# A minibinder against a Pseudomonas Nudix hydrolase domain

A leucine on a β-strand lies at the centre of the site studied here, on a Nudix hydrolase domain-containing protein from Pseudomonas. The starting design, a helical minibinder of 68 residues, laid its second and third helices over this leucine and the surrounding surface.

Target sequence: MSGKERRYKARATIICLRSGKVLLVRKKGGKWNFPGGTVEAGEQPVQAAARELEEETRLRCLGLLQLCSVEVGNIVHHVFTTQFDDYTEAVADNEIVACKWVRREQLDGTALTANATALMLRRLPALCAG

Starting binder sequence: MRRSLYRELEEEFEKLFKEYPQNEKLRKVLRRSFVSFKQFFKSNGGTPTKKEVRRIIQIFKQLLAMLE

Backbone model:
Amino acid sequence: MSGKERRYKARATIICLRSGKVLLVRKKGGKWNFPGGTVEAGEQPVQAAARELEEETRLRCLGLLQLCSVEVGNIVHHVFTTQFDDYTEAVADNEIVACKWVRREQLDGTALTANATALMLRRLPALCAG
Amino acid sequence: MRRSLYRELEEEFEKLFKEYPQNEKLRKVLRRSFVSFKQFFKSNGGTPTKKEVRRIIQIFKQLLAMLE
């Protein structure tokens, strides 16, 4: 019963870059997170990444690099990165109430969700300021 | 030919891969990313257009340069 759910919950996370900034999204009453969500049955992680990005921010991308997969608790996070042009605007949609582009060096001063904090602490290359 | 666009993408990927002969970290990222990219298009029943292939390769080049 619980073993399937415990071992196979997977999420796709997208670190979206724009000229030294990363895209964050926030749900009502929540802290800031990277765009992303649950990988659904029958879906590959890269498909979930693209789908969640569009659903949450209306941004569409074709070029996703898969950086790594990391375990955080009982969840496997498949982490992708992509880049957008300087004038790209994200539009909060679905359950997202706000989007913002934050300089990578300012992430540690941002109220991040536990998941985003855990990913930031893994020192992923796309999140490092230098 | 449209069905050869996966081969065009593979050729462009190999060119990118050869640009980083000494950087094993980036080579691993490229290999992983190409596998994921093929899964994306195969699962969606589509074949990338030539314009899409060029955009994807351009994005990969920009990201690899930043990760370098």

All structures and effects on binding described here were computed, not measured. Each variant was made from the running best, initially the starting design, and compared with it. Mutations came in pairs, always in the binder, so each outcome belonged to the pair.

## 1. Binder positions 59 and 67

Changing isoleucine 59 to leucine and leucine 67 to histidine was predicted to be harmful. In helix 3, Ile59 had rested on target Gly63, and Leu67 on target Pro125 and Ala126. The variant could not be placed reliably, so its contacts were unknown, but a polar imidazole may have suited the nonpolar proline and alanine poorly.

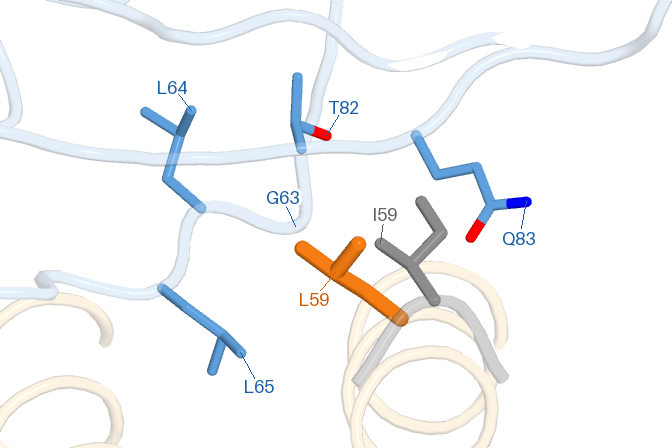
Isoleucine 59 to leucine, overlaid on the earlier pose near target Gly63, Leu65 and Gln83, with the old side chain gray, the new one orange and target residues blue. Dashes in these pictures mark polar contacts in a single prediction; a bond that most other predictions lack is treated as absent in the text.

## 2. Binder positions 39 and 63

The variant with glutamine 39 to arginine and leucine 63 to phenylalanine was expected to be a weaker binder. Gln39, in helix 2, had lain against target Gln44, while Leu63, in helix 3, had covered the target's central Leu65 and the strand residues Thr81, Thr82 and Gln83. No dependable pose emerged. A rigid ring may have been too bulky for this spot.

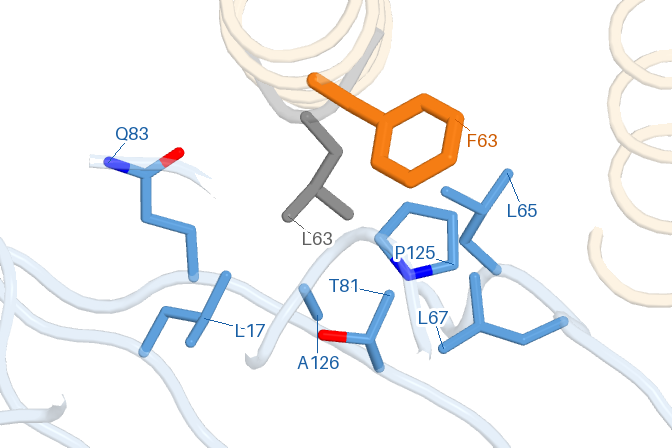
Leucine 63 to phenylalanine among target Leu17, Leu65, Thr81 and Gln83.

## 3. Binder positions 32 and 63

Arginine 32 to lysine, paired with leucine 63 to phenylalanine, was predicted to be harmful, and the binding arrangement was uncertain. From helix 2, Arg32 had hydrogen-bonded to the backbone of target Gln66 and Leu67. Lysine keeps the charge but lacks the broad guanidinium group that can bridge neighbouring carbonyls. The phenylalanine, shared with the previous variant, could equally have been responsible.

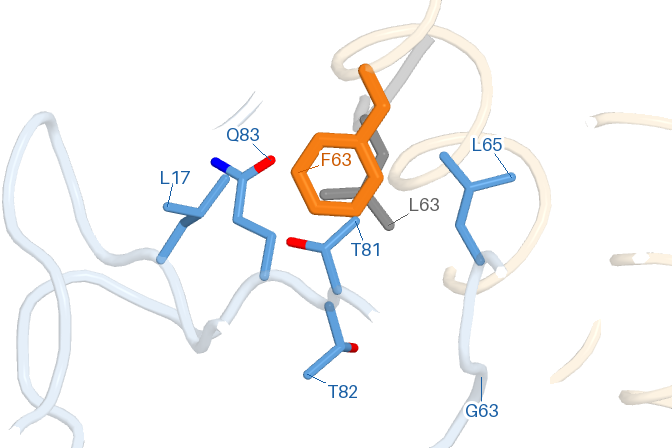
Leucine 63 to phenylalanine beside target Leu65, Thr81, Thr82 and Gln83.

## 4. Binder positions 44 and 59

Mutating asparagine 44 to histidine and isoleucine 59 to phenylalanine was predicted to be harmless, with about the same binding as before. Asn44, in helix 2, had hydrogen-bonded to target Gln47, whereas histidine only grazed target Ala50. Phe59 reached beyond target Gly63 to Leu62, Thr82 and Gln83, although binder Ile56 lost touch with Gly63. Gains and losses may have cancelled, and the starting design remained the running best.

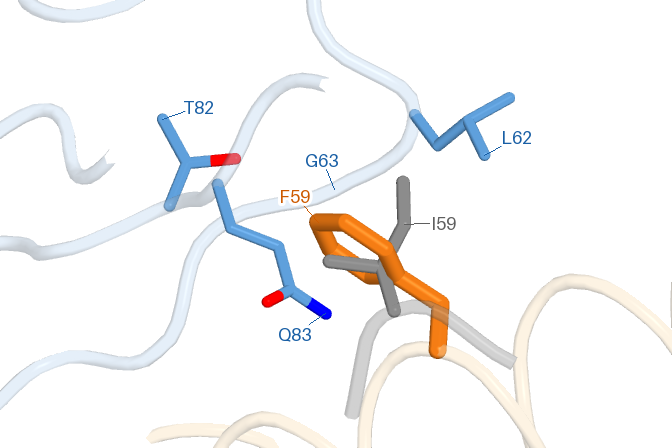
Isoleucine 59 to phenylalanine with target Leu62, Gly63, Thr82 and Gln83.

## 5. Binder positions 40 and 59

With phenylalanine 40 to serine and isoleucine 59 to glutamate, the design was expected to be a much weaker binder. Phe40, in helix 2, had covered Val46 and Gln47 on a target helix. No trustworthy pose was found. Serine probably left that patch uncovered, while glutamate brought a charge to the place where Ile59 had met target Gly63.

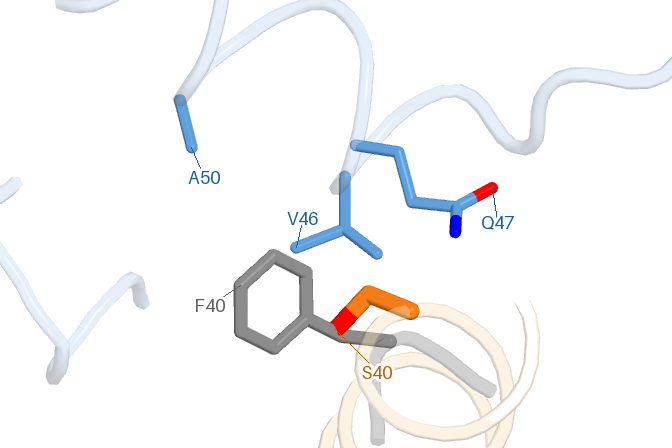
Phenylalanine 40 to serine, overlaid on the earlier pose near target Val46, Gln47 and Ala50.

## 6. Binder positions 63 and 66

Leucine 63 to glutamate and methionine 66 to tyrosine were together predicted to be harmful. These helix 3 residues had contacted target Leu65 and Leu17, respectively, and their replacements could not be located with confidence. Burying a carboxylate against leucine would cost hydration, and tyrosine may have fitted less readily than flexible methionine.

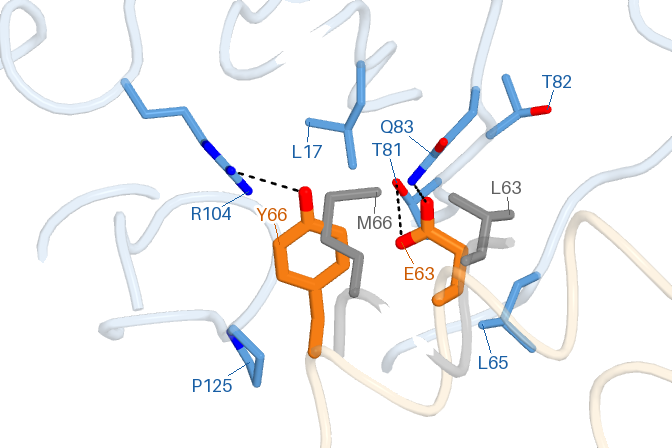
Leucine 63 to glutamate and methionine 66 to tyrosine near target Leu17, Leu65, Gln83 and Arg104.

## 7. Binder positions 36 and 62

A weaker binder was expected from serine 36 to aspartate and glutamine 62 to arginine. Ser36, in helix 2, had sat against target Val46 and hydrogen-bonded to target Gln66, while Gln62, in helix 3, had only brushed target Gln83. The new pose was unresolved, but a larger, charged residue beside the valine was a plausible cause.

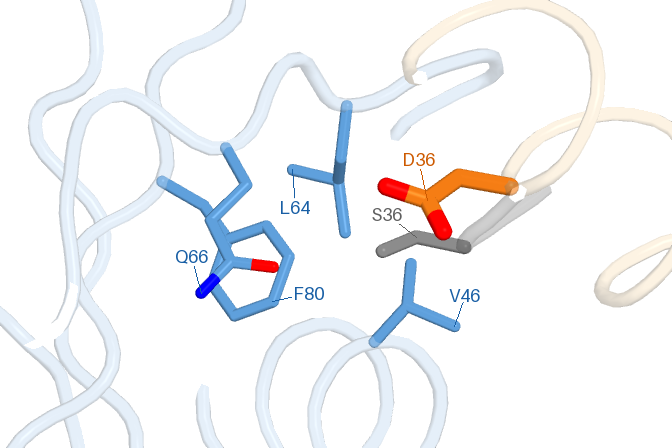
Serine 36 to aspartate among target Val46, Leu64, Gln66 and Phe80.

## 8. Binder positions 39 and 67

Combining glutamine 39 to arginine with leucine 67 to tryptophan was predicted to be harmful and left the pose in doubt. Tryptophan is hydrophobic, but it may have been too large for the place binder Leu67 had occupied against target Pro125 and Ala126. Arginine in place of Gln39, beside target Gln44, had also appeared in variant 2, so neither mutation could be singled out.

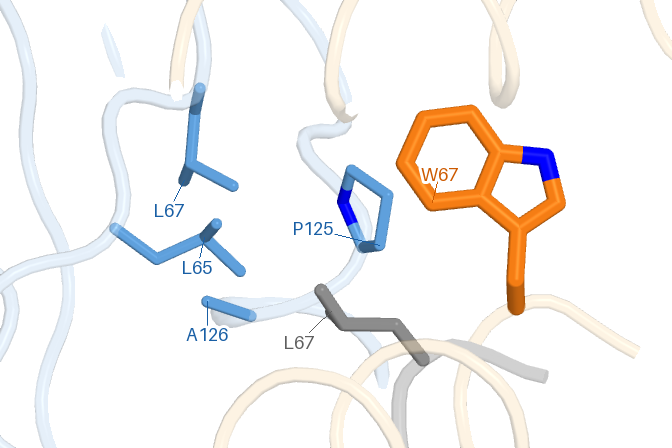
Leucine 67 to tryptophan near target Leu65, Leu67, Pro125 and Ala126.

## 9. Binder positions 52 and 62

Glutamate 52 to glycine, with glutamine 62 to alanine, gave what was expected to be a weaker binder. Glu52 had leaned on target Leu62, and binder Gln62 had lain at the edge of target Gln83. The model offered no firm placement. Glycine removes the side chain and tends to loosen helices, so helix 3 may have lost both packing and stability.

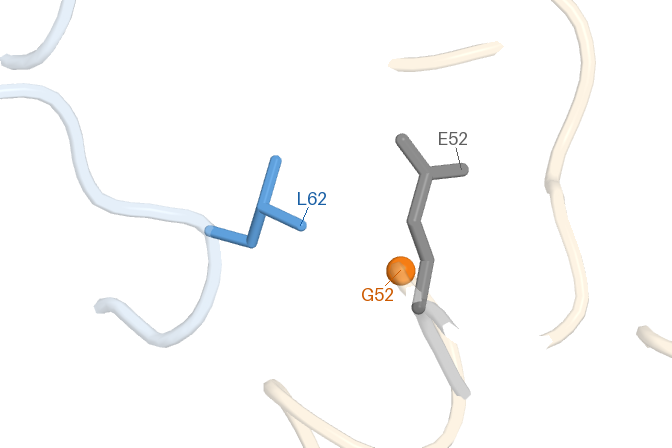
Glutamate 52 to glycine, overlaid on the earlier pose beside target Leu62.

## 10. Binder positions 59 and 63

The pairing of isoleucine 59 to serine and leucine 63 to tyrosine was predicted to be harmful. The original residues, a helical turn apart, had formed a nonpolar surface over target Gly63 and Leu65. Without a reliable pose, one could only infer that serine covered too little or that tyrosine, like phenylalanine, took too much room.

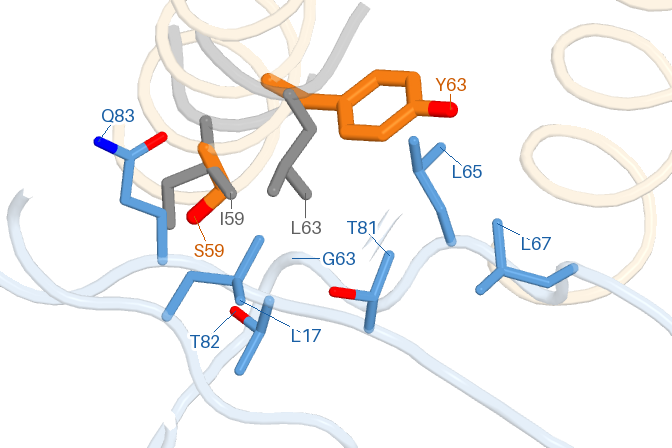
Leucine 63 to tyrosine and isoleucine 59 to serine, overlaid on the earlier pose near target Gly63, Leu65, Thr82 and Gln83.

## 11. Binder positions 36 and 56

Serine 36 to valine and isoleucine 56 to phenylalanine were predicted to be very harmful, and no convincing complex formed. Ser36 had fitted against target Val46, and Ile56, in helix 3, against target Leu62 and Gly63. Both replacements were larger and may have held the helices away from the target.

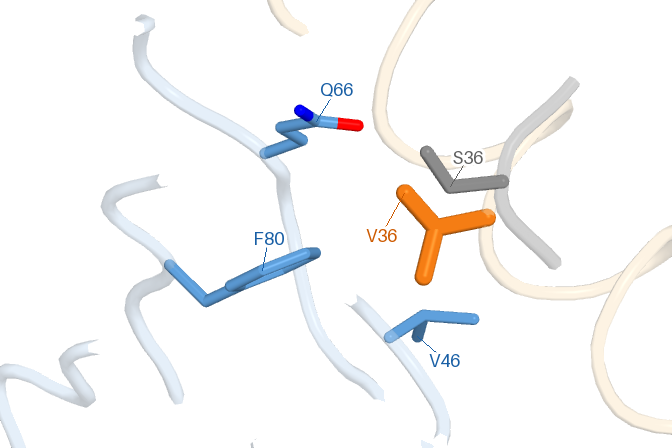
Serine 36 to valine, overlaid on the earlier pose near target Val46, Gln66 and Phe80.

## 12. Binder positions 32 and 64

After arginine 32 to tyrosine and leucine 64 to tryptophan, the design was expected to be a weaker binder. Its orientation was uncertain. Tyrosine was unlikely to reproduce the arginine's hydrogen bonds to the target backbone, and tryptophan may have crowded target Leu65, which binder Leu64 had contacted from helix 3.

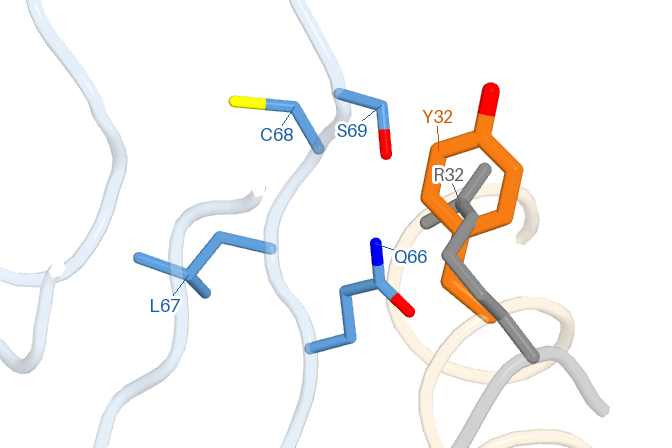
Arginine 32 to tyrosine beside target Gln66, Leu67, Cys68 and Ser69.

## 13. Binder positions 48 and 66

Changing proline 48 to leucine and methionine 66 to glutamine was predicted to be helpful, and this variant became the running best. Position 48, in a loop, made no lasting target contact with either residue. Binder Gln66 exchanged methionine's packing on target Leu17 for a hydrogen bond to target Gln83, suggesting that an amide suited this partly polar edge. Elsewhere, target Gln47 gained a hydrogen bond from binder Ser43 and lost contact with Phe40. An indirect effect of the loop mutation could not be excluded.

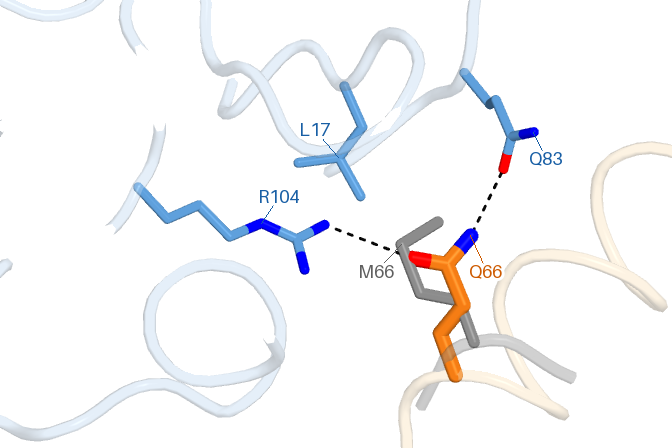
Methionine 66 to glutamine with target Leu17, Gln83 and Arg104.

## 14. Binder positions 32 and 59

Arginine 32 to histidine, together with isoleucine 59 to aspartate, was predicted to be harmful. His32 still touched target Gln66 but lost the arginine's packing and backbone hydrogen bond at target Leu67, probably for lack of reach. Ile59 had by now only skimmed target Leu62, Gly63, Thr82 and Gln83, and aspartate kept just a faint contact with Gln83.

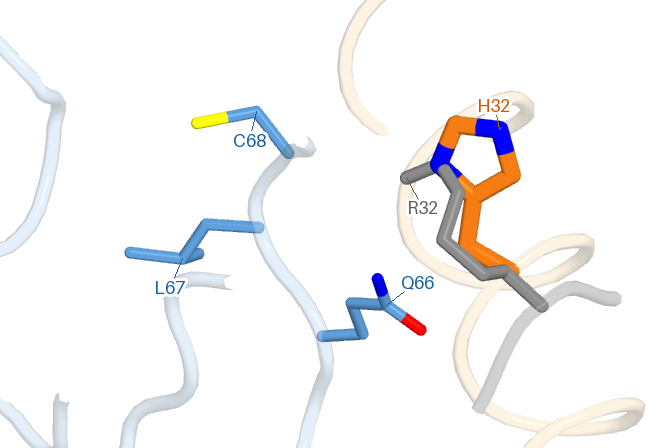
Arginine 32 to histidine beside target Gln66, Leu67 and Cys68.

## 15. Binder positions 38 and 40

The variant carrying lysine 38 to arginine and phenylalanine 40 to leucine was expected to be a stronger binder, and both mutations were carried forward. Neither residue at position 38, in helix 2, engaged the target consistently. Phe40 had been lying on target Val46 and Ala50, and Leu40 kept these contacts while also reaching Gln47. Unlike serine, leucine preserved the nonpolar cover, and it may have fitted the target helix better than a flat ring.

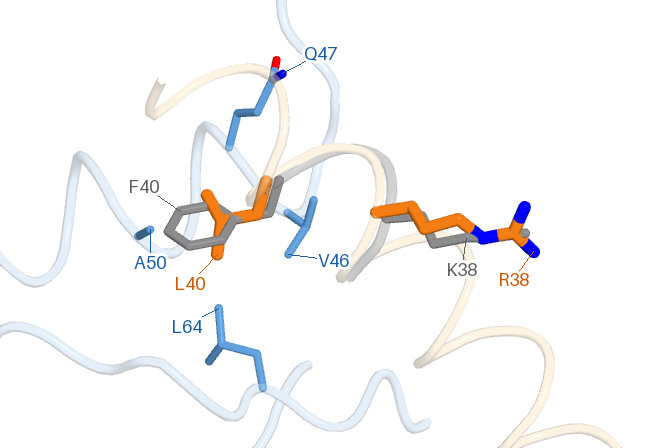
Phenylalanine 40 to leucine and lysine 38 to arginine, shown with target Val46, Gln47, Ala50 and Leu64.

## 16. Binder positions 36 and 63

Serine 36 to alanine and leucine 63 to isoleucine were predicted to be helpful, giving a new running best. Ala36 stayed against target Val46 but gave up the hydrogen bond to target Gln66. Considered alongside aspartate and valine, this suggested that small size mattered more than the bond. Ile63 retained target Leu65, Thr81 and Thr82 and added Gln83, which Leu63 had ceased to contact. Binder Gln66 also gained a hydrogen bond to target Arg104, while binder Val29 drew back from Leu65.

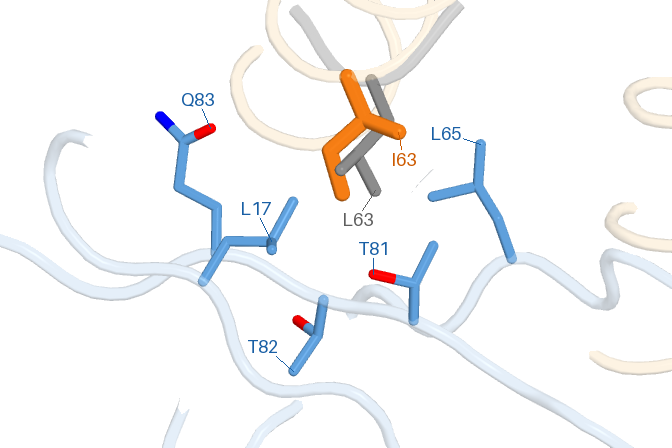
Leucine 63 to isoleucine among target Leu17, Leu65, Thr81, Thr82 and Gln83.

## 17. Binder positions 29 and 55

A much weaker binder was expected from valine 29 to phenylalanine and arginine 55 to lysine. In helix 2, Phe29 pressed on target Leu65 and Leu67, which valine had hardly reached. In helix 3, Lys55 kept the salt bridge to target Asp85 but lost the arginine's hydrogen bond to the backbone of target Gln83. Binder Ile56, Gln62 and Leu64 also lost their respective contacts with target Gly63, Gln83 and Leu65. The added ring or the missing bond may have unseated helix 3.

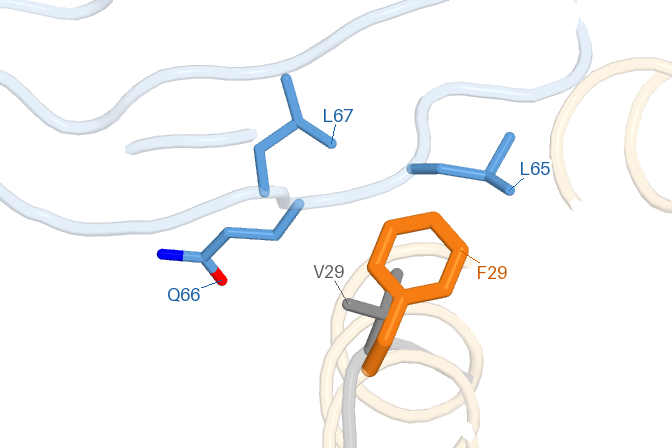
Valine 29 to phenylalanine beside target Leu65, Gln66 and Leu67.

## The final design and what the target favors

Variant 16 was the overall best, with a confidently modelled interface, and was expected to be a much stronger binder than the starting design. It carried Ala36, Arg38, Leu40, Leu48, Ile63 and Gln66.

Final binder sequence: MRRSLYRELEEEFEKLFKEYPQNEKLRKVLRRSFVAFRQLFKSNGGTLTKKEVRRIIQIFKQILAQLE

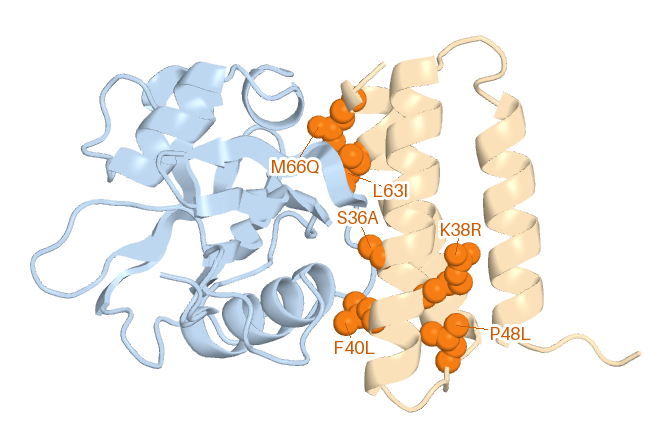
The whole final complex, with the target pale blue, the binder pale orange and side chains that differ from the start as orange spheres.

The predictions favored a close-fitting nonpolar core. Binder Phe60, Ile63, Leu64 and Leu67 covered the target from Gly63 to Leu65 and onward to Pro125, with Ile56 and Ile59 beside Gly63. Position 63 did best with an aliphatic side chain, while position 59 tolerated phenylalanine in one pairing. Against target Val46, the preference was for a very small residue at binder position 36 and a medium-sized hydrophobic one at 40.

Around this core, the predictions favored polar groups with enough reach to find a partner. Binder Arg32 and Ser33 bonded to the target strand backbone, Arg55 joined target Gln83 and Asp85, and binder Gln62 and Gln66 met target Gln83, with the latter also reaching Arg104.

Although paired mutations left individual blame uncertain, the predictions argued against replacing binder Arg32 or Arg55, even with lysine. They also disfavored acidic residues at binder positions 36, 59 and 63, serine at 40 or 59, glycine at 52, and aromatic rings at 29, 56, 63, 64 and 67.